# Mutating a nanobody against an HTH arsR-type domain-containing protein

Target, an HTH arsR-type domain-containing protein: MAFAKTFKALSDPVRRDILILLKDGEKKSAGEISSHFSLTDATISHHLSILKQALLIKQTKEKNYIYYELNISVFEDVMMWFSEFFNKKE

Starting nanobody, numbered sequentially along the chain: QVQLVESGGGLVQPGGSLRLSCAASGFTFSDEVMSWVRQAPGEGFEWVSSISPRGRTRDGDSAKGRFTTSRDDAKNTLYLQMSNLQPEDTGVYYCATILLLKGGGFEYSWGQGTQVTVSS

In silico complex, binder last:
């Protein structure tokens, strides 16, 4: 896994909140995602691009609509990795 | 409110076995990575094992070949089956989880622990 992109993606609290929003397992449009934030659609699209490049979310096209959903396997791998390291820095 | 309550510890002879349990509440247990962590007397914390929502485990050096981590999502319960216990396994065993919370924070939650003592 490319940890540099993952750490960049997780460094922003808005991007972490987007991941929480997607944890219900429902795919959502960028407009639906942005309705949960007081930010422009352009700003939300930028965050989604960063999350997509880190493979933390997936993009799906259905006809003329674009949807996003959590990449559950990647998210699990990231959380599993974090769970190992707290005690090694003792 | 997140609650993690460990049980099943006790006094056991070297070579013996114990099964620890952790009852979880206050979060969606089936969605979260769960971990076992231990602390020997006078030592720091040591990661023992983790298990993902889909049942995949990772084991620390202390657990390899002797301990098996499992989960029962219907009962919101995490388990640690320990075998061939040795005196160096003595310590307090904690159930733990890392949660990503609204607002972008990470919360590390621990139970109170259960004492395991391996002695002749």
């Amino acid at each position: 896994m490319a940890f540099a992109k993952t750490f960049k993606a997780l460094s922003d609290p808005v991007r972490r909140d987007i991941l929480i929003l997607l944890k219900d397992g429902e795919k959502k449009s960028a407009g639906e995602i942005s309705s949960h934030f007081s930010l422009t659609d352009a700003t939300i699209s930028h965050h989604l691009s960063i999350l997509k490049q880190a493979l933390l979310i997936k993009q799906t096209k259905e006809k003329n609509y674009i949807y996003y959903e959590l990449n559950i396997s990647v998210f699990e791998d990231v959380m599993m990795w974090f769970s190992e390291f707290f005690n090694k820095k003792e | 409110q997140v609650q993690l309550v460990e049980s099943g510890g006790g006094l056991v002879q070297p070579g013996g076995s114990l099964r620890l349990s952790c009852a979880a509440s206050g979060f969606t247990f089936s969605d979260e990575v769960m971990s076992w962590v231990r602390q020997a007397p006078g030592e720091g914390f040591e990661w023992v094992s983790s298990i993902s929502p889909r049942g995949r485990t990772r084991d620390g050096d202390s657990a390899k070949g002797r301990f098996t981590t499992s989960r029962d999502d219907a009962k919101n319960t995490l388990y640690l089956q320990m075998s061939n216990l040795q005196p160096e396994d003595t310590g307090v065993y904690y159930c733990a989880t890392i949660l990503l919370l609204k607002g972008g924070g990470f919360e590390y939650s621990w139970g109170q622990g259960t004492q395991v003592t391996v002695s002749s």

All structures and binding effects here are computed, not measured, and may be mistaken.

## CDR2, CDR3 and the target's C-terminal region

What does Ser50Met/Pro53Lys, in CDR2, do to the starting nanobody?

Prediction: The mutant is expected to reduce affinity greatly, so the starting design remains the incumbent, the best so far. Ser50 hydrogen-bonds to target Ser83 and lies against Met80, while Pro53 rests on target Glu76. The mutant cannot be placed reliably. Losing the hydroxyl or the proline's restraint on the loop could matter, but the mutations cannot be judged separately.

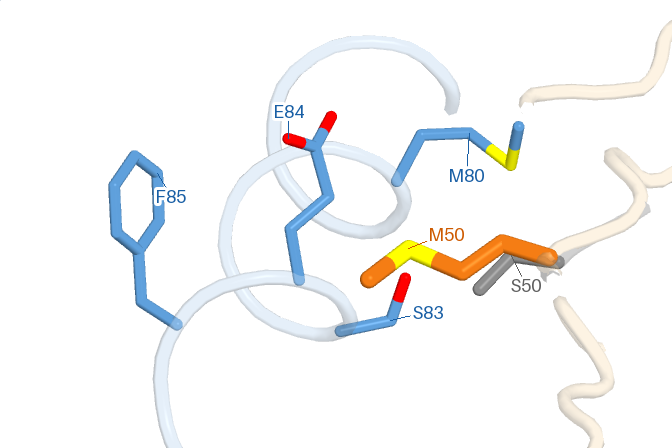
Ser50Met laid onto the earlier pose near target Met80, Ser83 and Glu84, with the old side chain gray, the new one orange and target residues blue. The close-ups each come from a single predicted structure, whose polar contacts are dashed; a bond that most other predictions lack is treated as absent in the text.

How does Arg58Lys/Ile98Trp, in CDR2 and CDR3, compare?

Prediction: This mutant is predicted to bind more tightly and becomes the incumbent. Lys58 keeps the salt bridge to target Glu84, giving up arginine's contact with Met80. Ile98 lay against target Met79, Ser83 and Phe86; Trp98 instead meets Phe82 and hydrogen-bonds to the backbone of Phe82 and Phe85. Framework Phe45 and Trp47 also reach target Phe86, and Phe45 reaches Lys88. An indole offers both a broad face and an NH donor, which plausibly suits this site, though Lys58 may contribute.

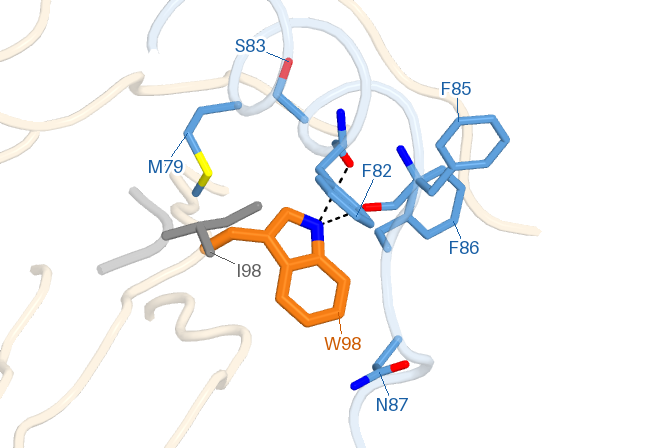
Ile98Trp beside target Phe82, Phe85 and Phe86.

What follows from Ser52Tyr/Leu101Asp, again in CDR2 and CDR3?

Prediction: Predicted affinity decreases sharply. Ser52 hydrogen-bonded to target Glu76 and nestled against Met80. The nanobody now docks differently, with Tyr52 on target Lys23, Asp24, Gly25 and Ile72. Leu101 only brushed target Asp17 and Ile20, and Asp101 makes no lasting contact. The ring may not fit serine's space, or the new carboxylate may be repelled by target Asp17.

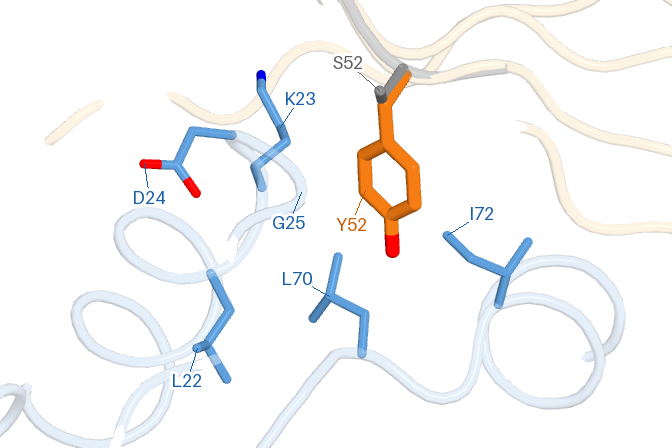
Ser52Tyr near target Lys23, Asp24 and Ile72, with the incumbent laid onto the mutant's pose.

What is the effect of Ser50Trp/Arg56Leu, both in CDR2?

Prediction: The pair is predicted to be highly damaging. Ser50's hydroxyl bonded to target Ser83, and Arg56 formed salt bridges with target Glu76 and Asp77. No dependable binding arrangement emerges for the mutant. Leucine cannot pair with those acids, and tryptophan may be too large for position 50; either could be responsible.

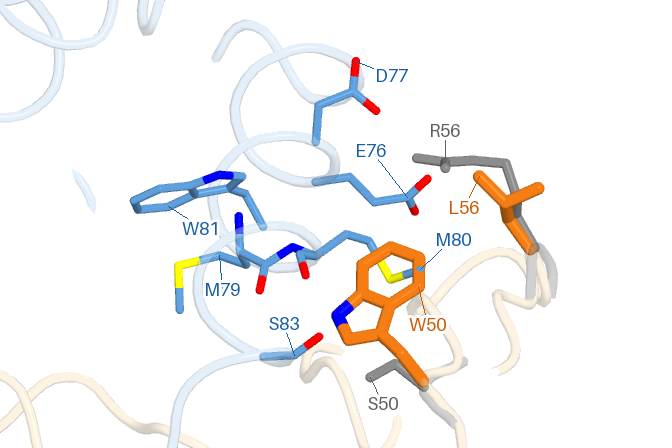
Ser50Trp/Arg56Leu laid onto the earlier pose near target Glu76, Asp77, Met80 and Ser83.

## Around target Glu76, Ser83 and Glu84

How does the nanobody respond to Ser52Ala/Arg54Lys in CDR2?

Prediction: The mutations are predicted to be tolerated, with no clear gain, and the incumbent stays. Ala52 still fits against target Glu76 and Met80 without serine's hydrogen bond. Arg54 touched target Ser73 and held Glu76 through a salt bridge and a backbone hydrogen bond, whereas Lys54 finds no steady partner. Elsewhere, Trp98 gains target Asn87 and Trp47 loses target Phe86. The lost polar bonds appear dispensable here, perhaps because small size at 52 and positive charge at 54 survive.

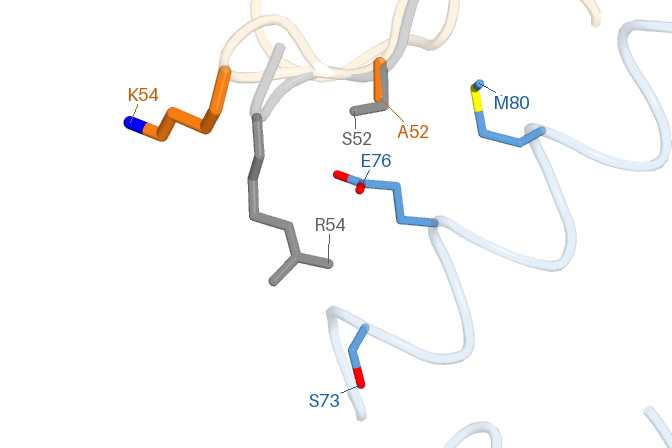
Ser52Ala/Arg54Lys beside target Ser73, Glu76 and Met80.

What about Ser35Thr in CDR1?

Prediction: It is predicted to be harmless but no real improvement, and is not kept. Both serine and threonine only graze target Ser83, so the extra methyl group seems to add little.

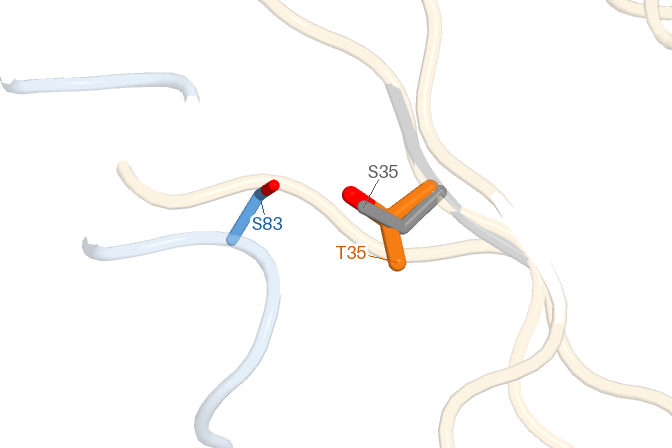
Ser35Thr beside target Ser83.

What happens with Arg54Gln/Lys58Tyr in CDR2?

Prediction: The mutant is predicted to bind much more weakly. Arg54 and Lys58 paired with target Glu76 and Glu84. The nanobody shifts to another pose, placing Gln54 on target Asp24 and Tyr58 on target Ile72. Removing both positive charges probably leaves CDR2 poorly matched to this acidic helix.

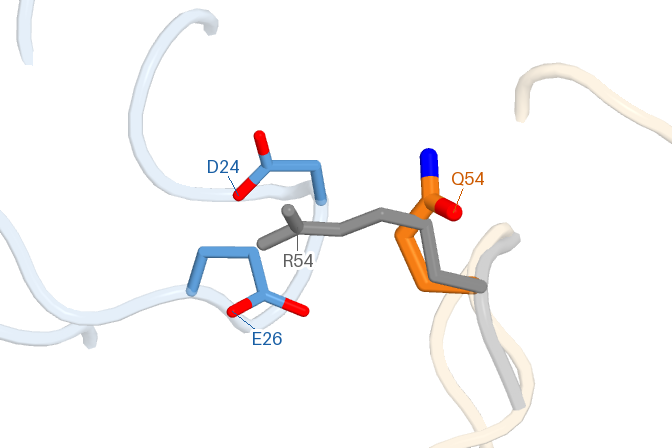
Arg54Gln near target Asp24 and Glu26, with the incumbent laid onto the mutant's pose.

## The CDR3 loop and the middle of the interface

What does Lys102Trp do in CDR3?

Prediction: It is expected to enhance affinity, and this mutant becomes the incumbent. Lys102 made only glancing contact with target Asp17 and Ile20. Trp102 settles against both and extends to target Leu21, His36 and Phe37. This lone mutation earns the credit, most likely because a wide ring covers a largely nonpolar patch that the charged lysine left unused.

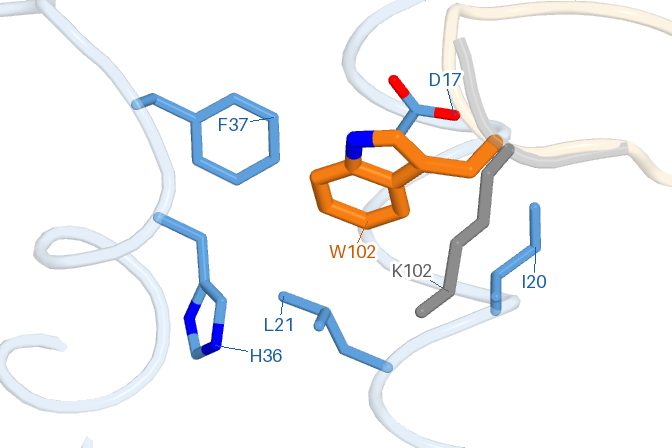
Lys102Trp among target Asp17, Ile20, Leu21, His36 and Phe37.

How does Ser50Phe/Tyr108Gln, in CDR2 and CDR3, fare?

Prediction: Predicted affinity increases, and both mutations enter the incumbent. Phe50 gives up serine's hydrogen bond but spreads across target Met80, Ser83 and Glu84. Tyr108 leaned on target Phe86 and Asn87; Gln108 keeps Phe86 and hydrogen-bonds to the Asn87 backbone. In CDR1, Val33 now touches target Ser83, while Ser35 bonds to that residue's backbone and meets Phe86. Framework Phe45 loses target Phe86, and Trp110 loses target Lys89.

Either mutation could drive the gain. Position 50 evidently can hold a ring, so bulk alone is a poor explanation for the earlier methionine and tryptophan mutants.

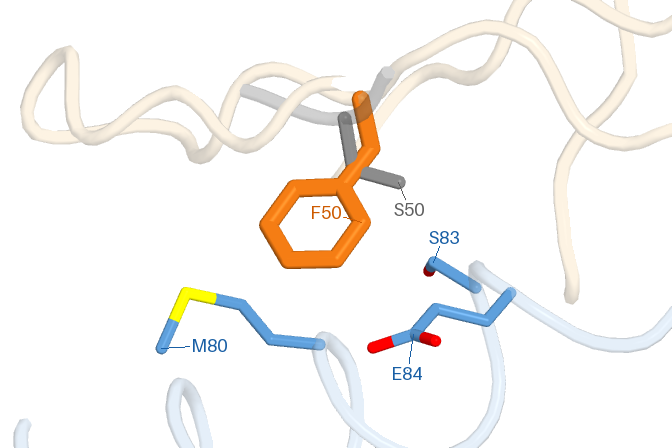
Ser50Phe beside target Met80, Ser83 and Glu84.

## Near target Glu76 and Asp17

What results from Ser52Arg/Arg54Gly in CDR2?

Prediction: The pair is predicted to be very harmful. Arg52 replaces serine's hydrogen bond to target Glu76 with a salt bridge and still touches Met80, but Gly54 keeps none of arginine's contacts with target Ser73 and Glu76. Val33, Ser35 and Trp47 also lose contacts with target Ser83. Bulk at 52 or flexibility at 54 may unseat the neighbouring surface, outweighing the relocated salt bridge.

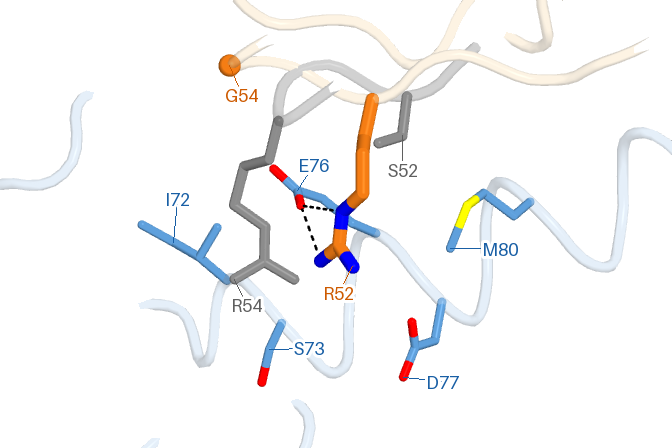
Ser52Arg/Arg54Gly near target Ser73, Glu76, Asp77 and Met80.

What does Gly104Lys do in CDR3?

Prediction: It is expected to reduce affinity severely. Gly104 uses its backbone to hydrogen-bond with target Arg16 and Asp17, and with lysine the complex has no convincing pose. Glycine may permit a close approach or a turn that lysine cannot, and the added charge could also be unwelcome beside target Arg16.

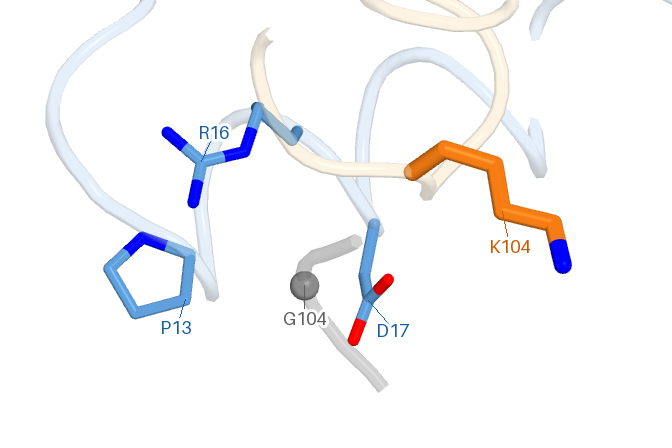
Gly104Lys laid onto the earlier pose near target Pro13, Arg16 and Asp17.

How does Ser52Pro, in CDR2, turn out?

Prediction: Predicted affinity decreases steeply. Serine sat against target Glu76 and Met80, while the proline mutant cannot be positioned with confidence. Alanine also lacked the hydrogen bond to Glu76 and was tolerated alongside Lys54, so the likelier problem is proline's ring, which restricts the backbone and removes its NH.

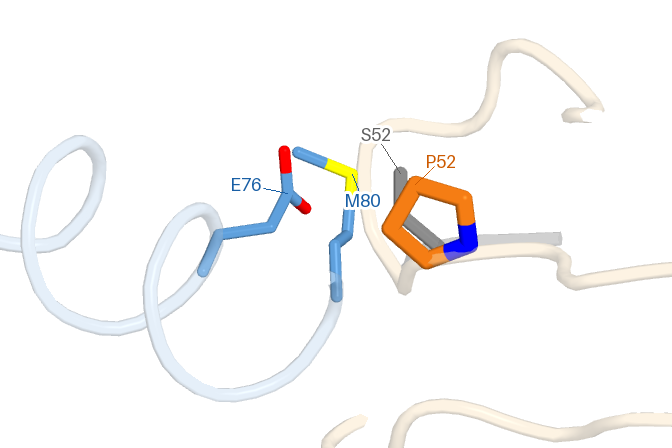
Ser52Pro laid onto the earlier pose beside target Glu76 and Met80.

What is the effect of Arg54Tyr/Gly105Ser, in CDR2 and CDR3?

Prediction: This mutant is predicted to bind far more weakly. Tyr54 trades arginine's salt bridge with target Glu76 for packing on Leu70, Ile72 and Glu76 and a hydrogen bond to the target's Lys23 backbone. Ser105 loses glycine's faint contact with target Arg16. Val33 leaves target Met80 and Ser83, Ser35 shifts its bond off the Ser83 backbone, and Phe50 and Arg56 pick up target Met79 and Glu76, respectively. The new contacts apparently do not repay the lost charge or an altered CDR3 turn.

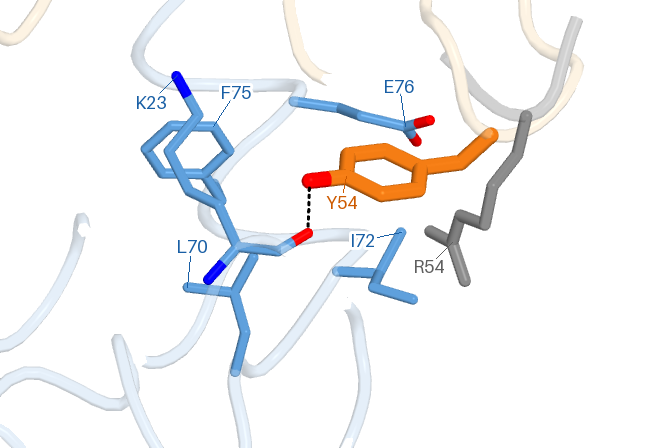
Arg54Tyr near target Lys23, Leu70, Ile72 and Glu76, with the incumbent laid onto the mutant's pose.

## Along CDR3

What happens when Leu100Ile is introduced?

Prediction: The mutation is predicted to be severely damaging. Leu100 fits among target Arg16, Ile20 and Phe75, but the isoleucine mutant yields no trustworthy pose. The two side chains are equally large and similarly hydrophobic, which points to shape: isoleucine branches nearer the backbone and may disturb the loop or fit this site badly.

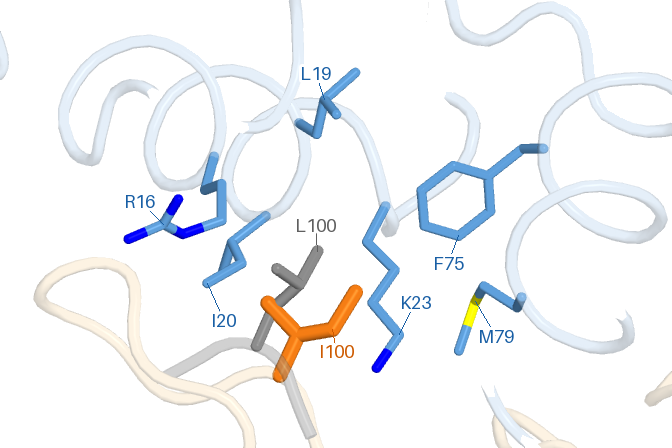
Leu100Ile near target Arg16, Ile20 and Phe75.

How does Trp98His/Gln108His compare with the incumbent?

Prediction: It is expected to reduce affinity greatly. Trp98 covered target Phe82 and Phe86 and bonded to the backbone of Phe82 and Phe85, while Gln108 touched target Phe86 and bonded to the Asn87 backbone. The mutant's placement is uncertain. Histidine can form hydrogen bonds too, but may lack tryptophan's surface or glutamine's flexible reach.

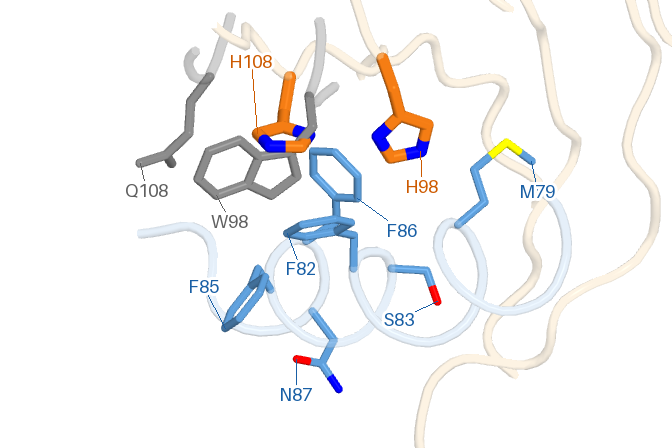
Trp98His/Gln108His near target Phe82, Phe85, Phe86 and Asn87.

What does Leu100Ile/Leu101Tyr do?

Prediction: Predicted affinity decreases drastically. Leu100 was seated on target Arg16, Ile20 and Phe75, with Leu101 skimming target Asp17 and Ile20, and again no reliable pose is found. Leu100Ile alone had a similar effect, so this shows only that Tyr101 does not rescue it.

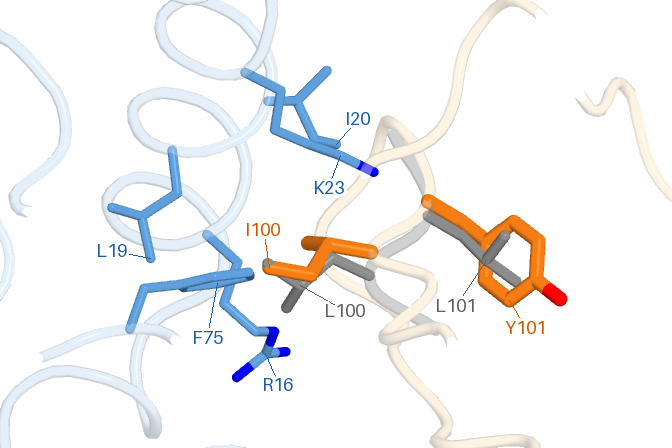
Leu100Ile/Leu101Tyr near target Arg16, Ile20 and Phe75.

And Leu101Gln by itself?

Prediction: It is predicted to be harmful, though less so than the isoleucine mutants. Glutamine brushes target Asp17 and Ile20 just as leucine did, so the local contacts do not explain the loss. Farther away, Val33, Ser35 and Trp47 lose contacts with target Ser83, suggesting that Leu101 may help indirectly by shaping CDR3.

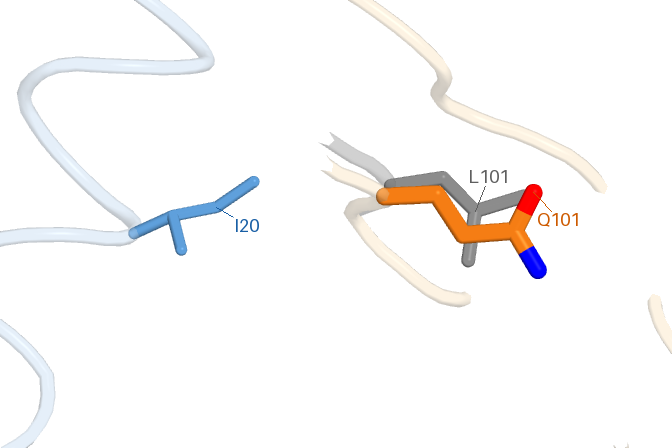
Leu101Gln beside target Ile20.

## CDR2 and the target's acidic helix

What comes of Phe50Val/Arg56Gln?

Prediction: The mutant is predicted to bind more weakly. Val50 keeps target Met80 and Ser83 but no longer reaches Glu84. Gln56 loses arginine's salt bridge to target Asp77 and scarcely meets Met80. Val33 and Ser35 lose their hold on target Ser83, and Ser35 also leaves Phe86. Phe45 and Trp47 gain target Phe86 and Trp98 gains Asn87, but these seem not to offset the smaller side chain and missing charge.

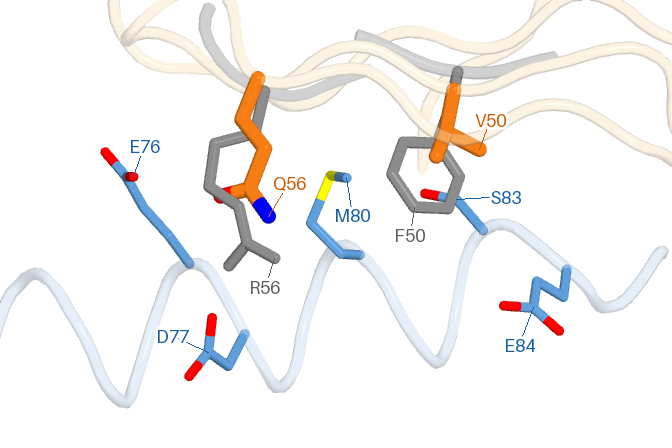
Phe50Val/Arg56Gln near target Asp77, Met80, Ser83 and Glu84.

How does Arg54Lys/Lys58Leu fare?

Prediction: The pair is predicted to be strongly damaging. Arg54 and Lys58 formed salt bridges with target Glu76 and Glu84, and the mutant has no well-defined pose. Lys54 was tolerated earlier, so suspicion falls on the uncharged Leu58. That earlier mutant carried Ala52 and came from a different incumbent, however, so the inference is tentative.

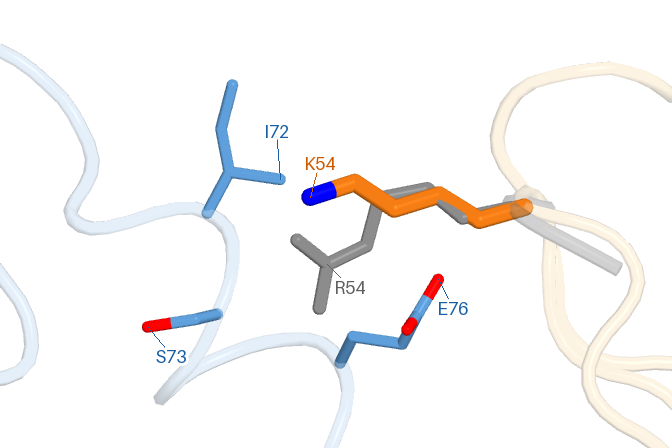
Arg54Lys laid onto the earlier pose near target Ile72, Ser73 and Glu76.

## What this target wants from a binder

The best design carries Ser50Phe/Arg58Lys/Ile98Trp/Lys102Trp/Tyr108Gln. It has a confidently modelled interface and is predicted to bind much more tightly than the starting nanobody.

Final sequence: QVQLVESGGGLVQPGGSLRLSCAASGFTFSDEVMSWVRQAPGEGFEWVSFISPRGRTKDGDSAKGRFTTSRDDAKNTLYLQMSNLQPEDTGVYYCATWLLLWGGGFEQSWGQGTQVTVSS

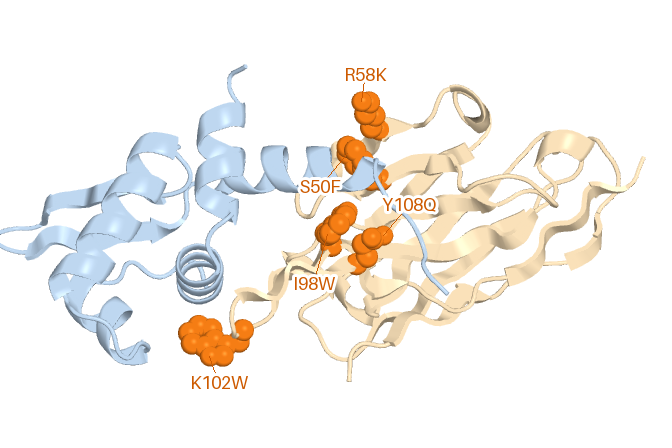
The final complex, with the target pale blue, the nanobody pale orange and side chains that differ from the start as orange spheres.

The predictions favor aromatic side chains on the target's nonpolar patches. The clearest case is Trp102 against target Ile20, Leu21, His36 and Phe37. Phe50 over target Met80, Trp98 at target Phe82 and Phe86, and Gln108 bonding to the target's Asn87 backbone also feature, although each arrived with a second mutation.

They also favor positive charges at binder positions 54, 56 and 58, facing target Glu76, Asp77 and Glu84. Every mutant that removed one of these charges has lower predicted affinity, though none changed that position alone.

Where shape seems to matter most, the predictions favor serine or alanine at binder position 52, leucine at 100 and 101, and glycine at 104, whose backbone meets target Arg16 and Asp17. They argue against proline and probably bulky residues at 52, isoleucine at 100, glutamine at 101 and lysine at 104.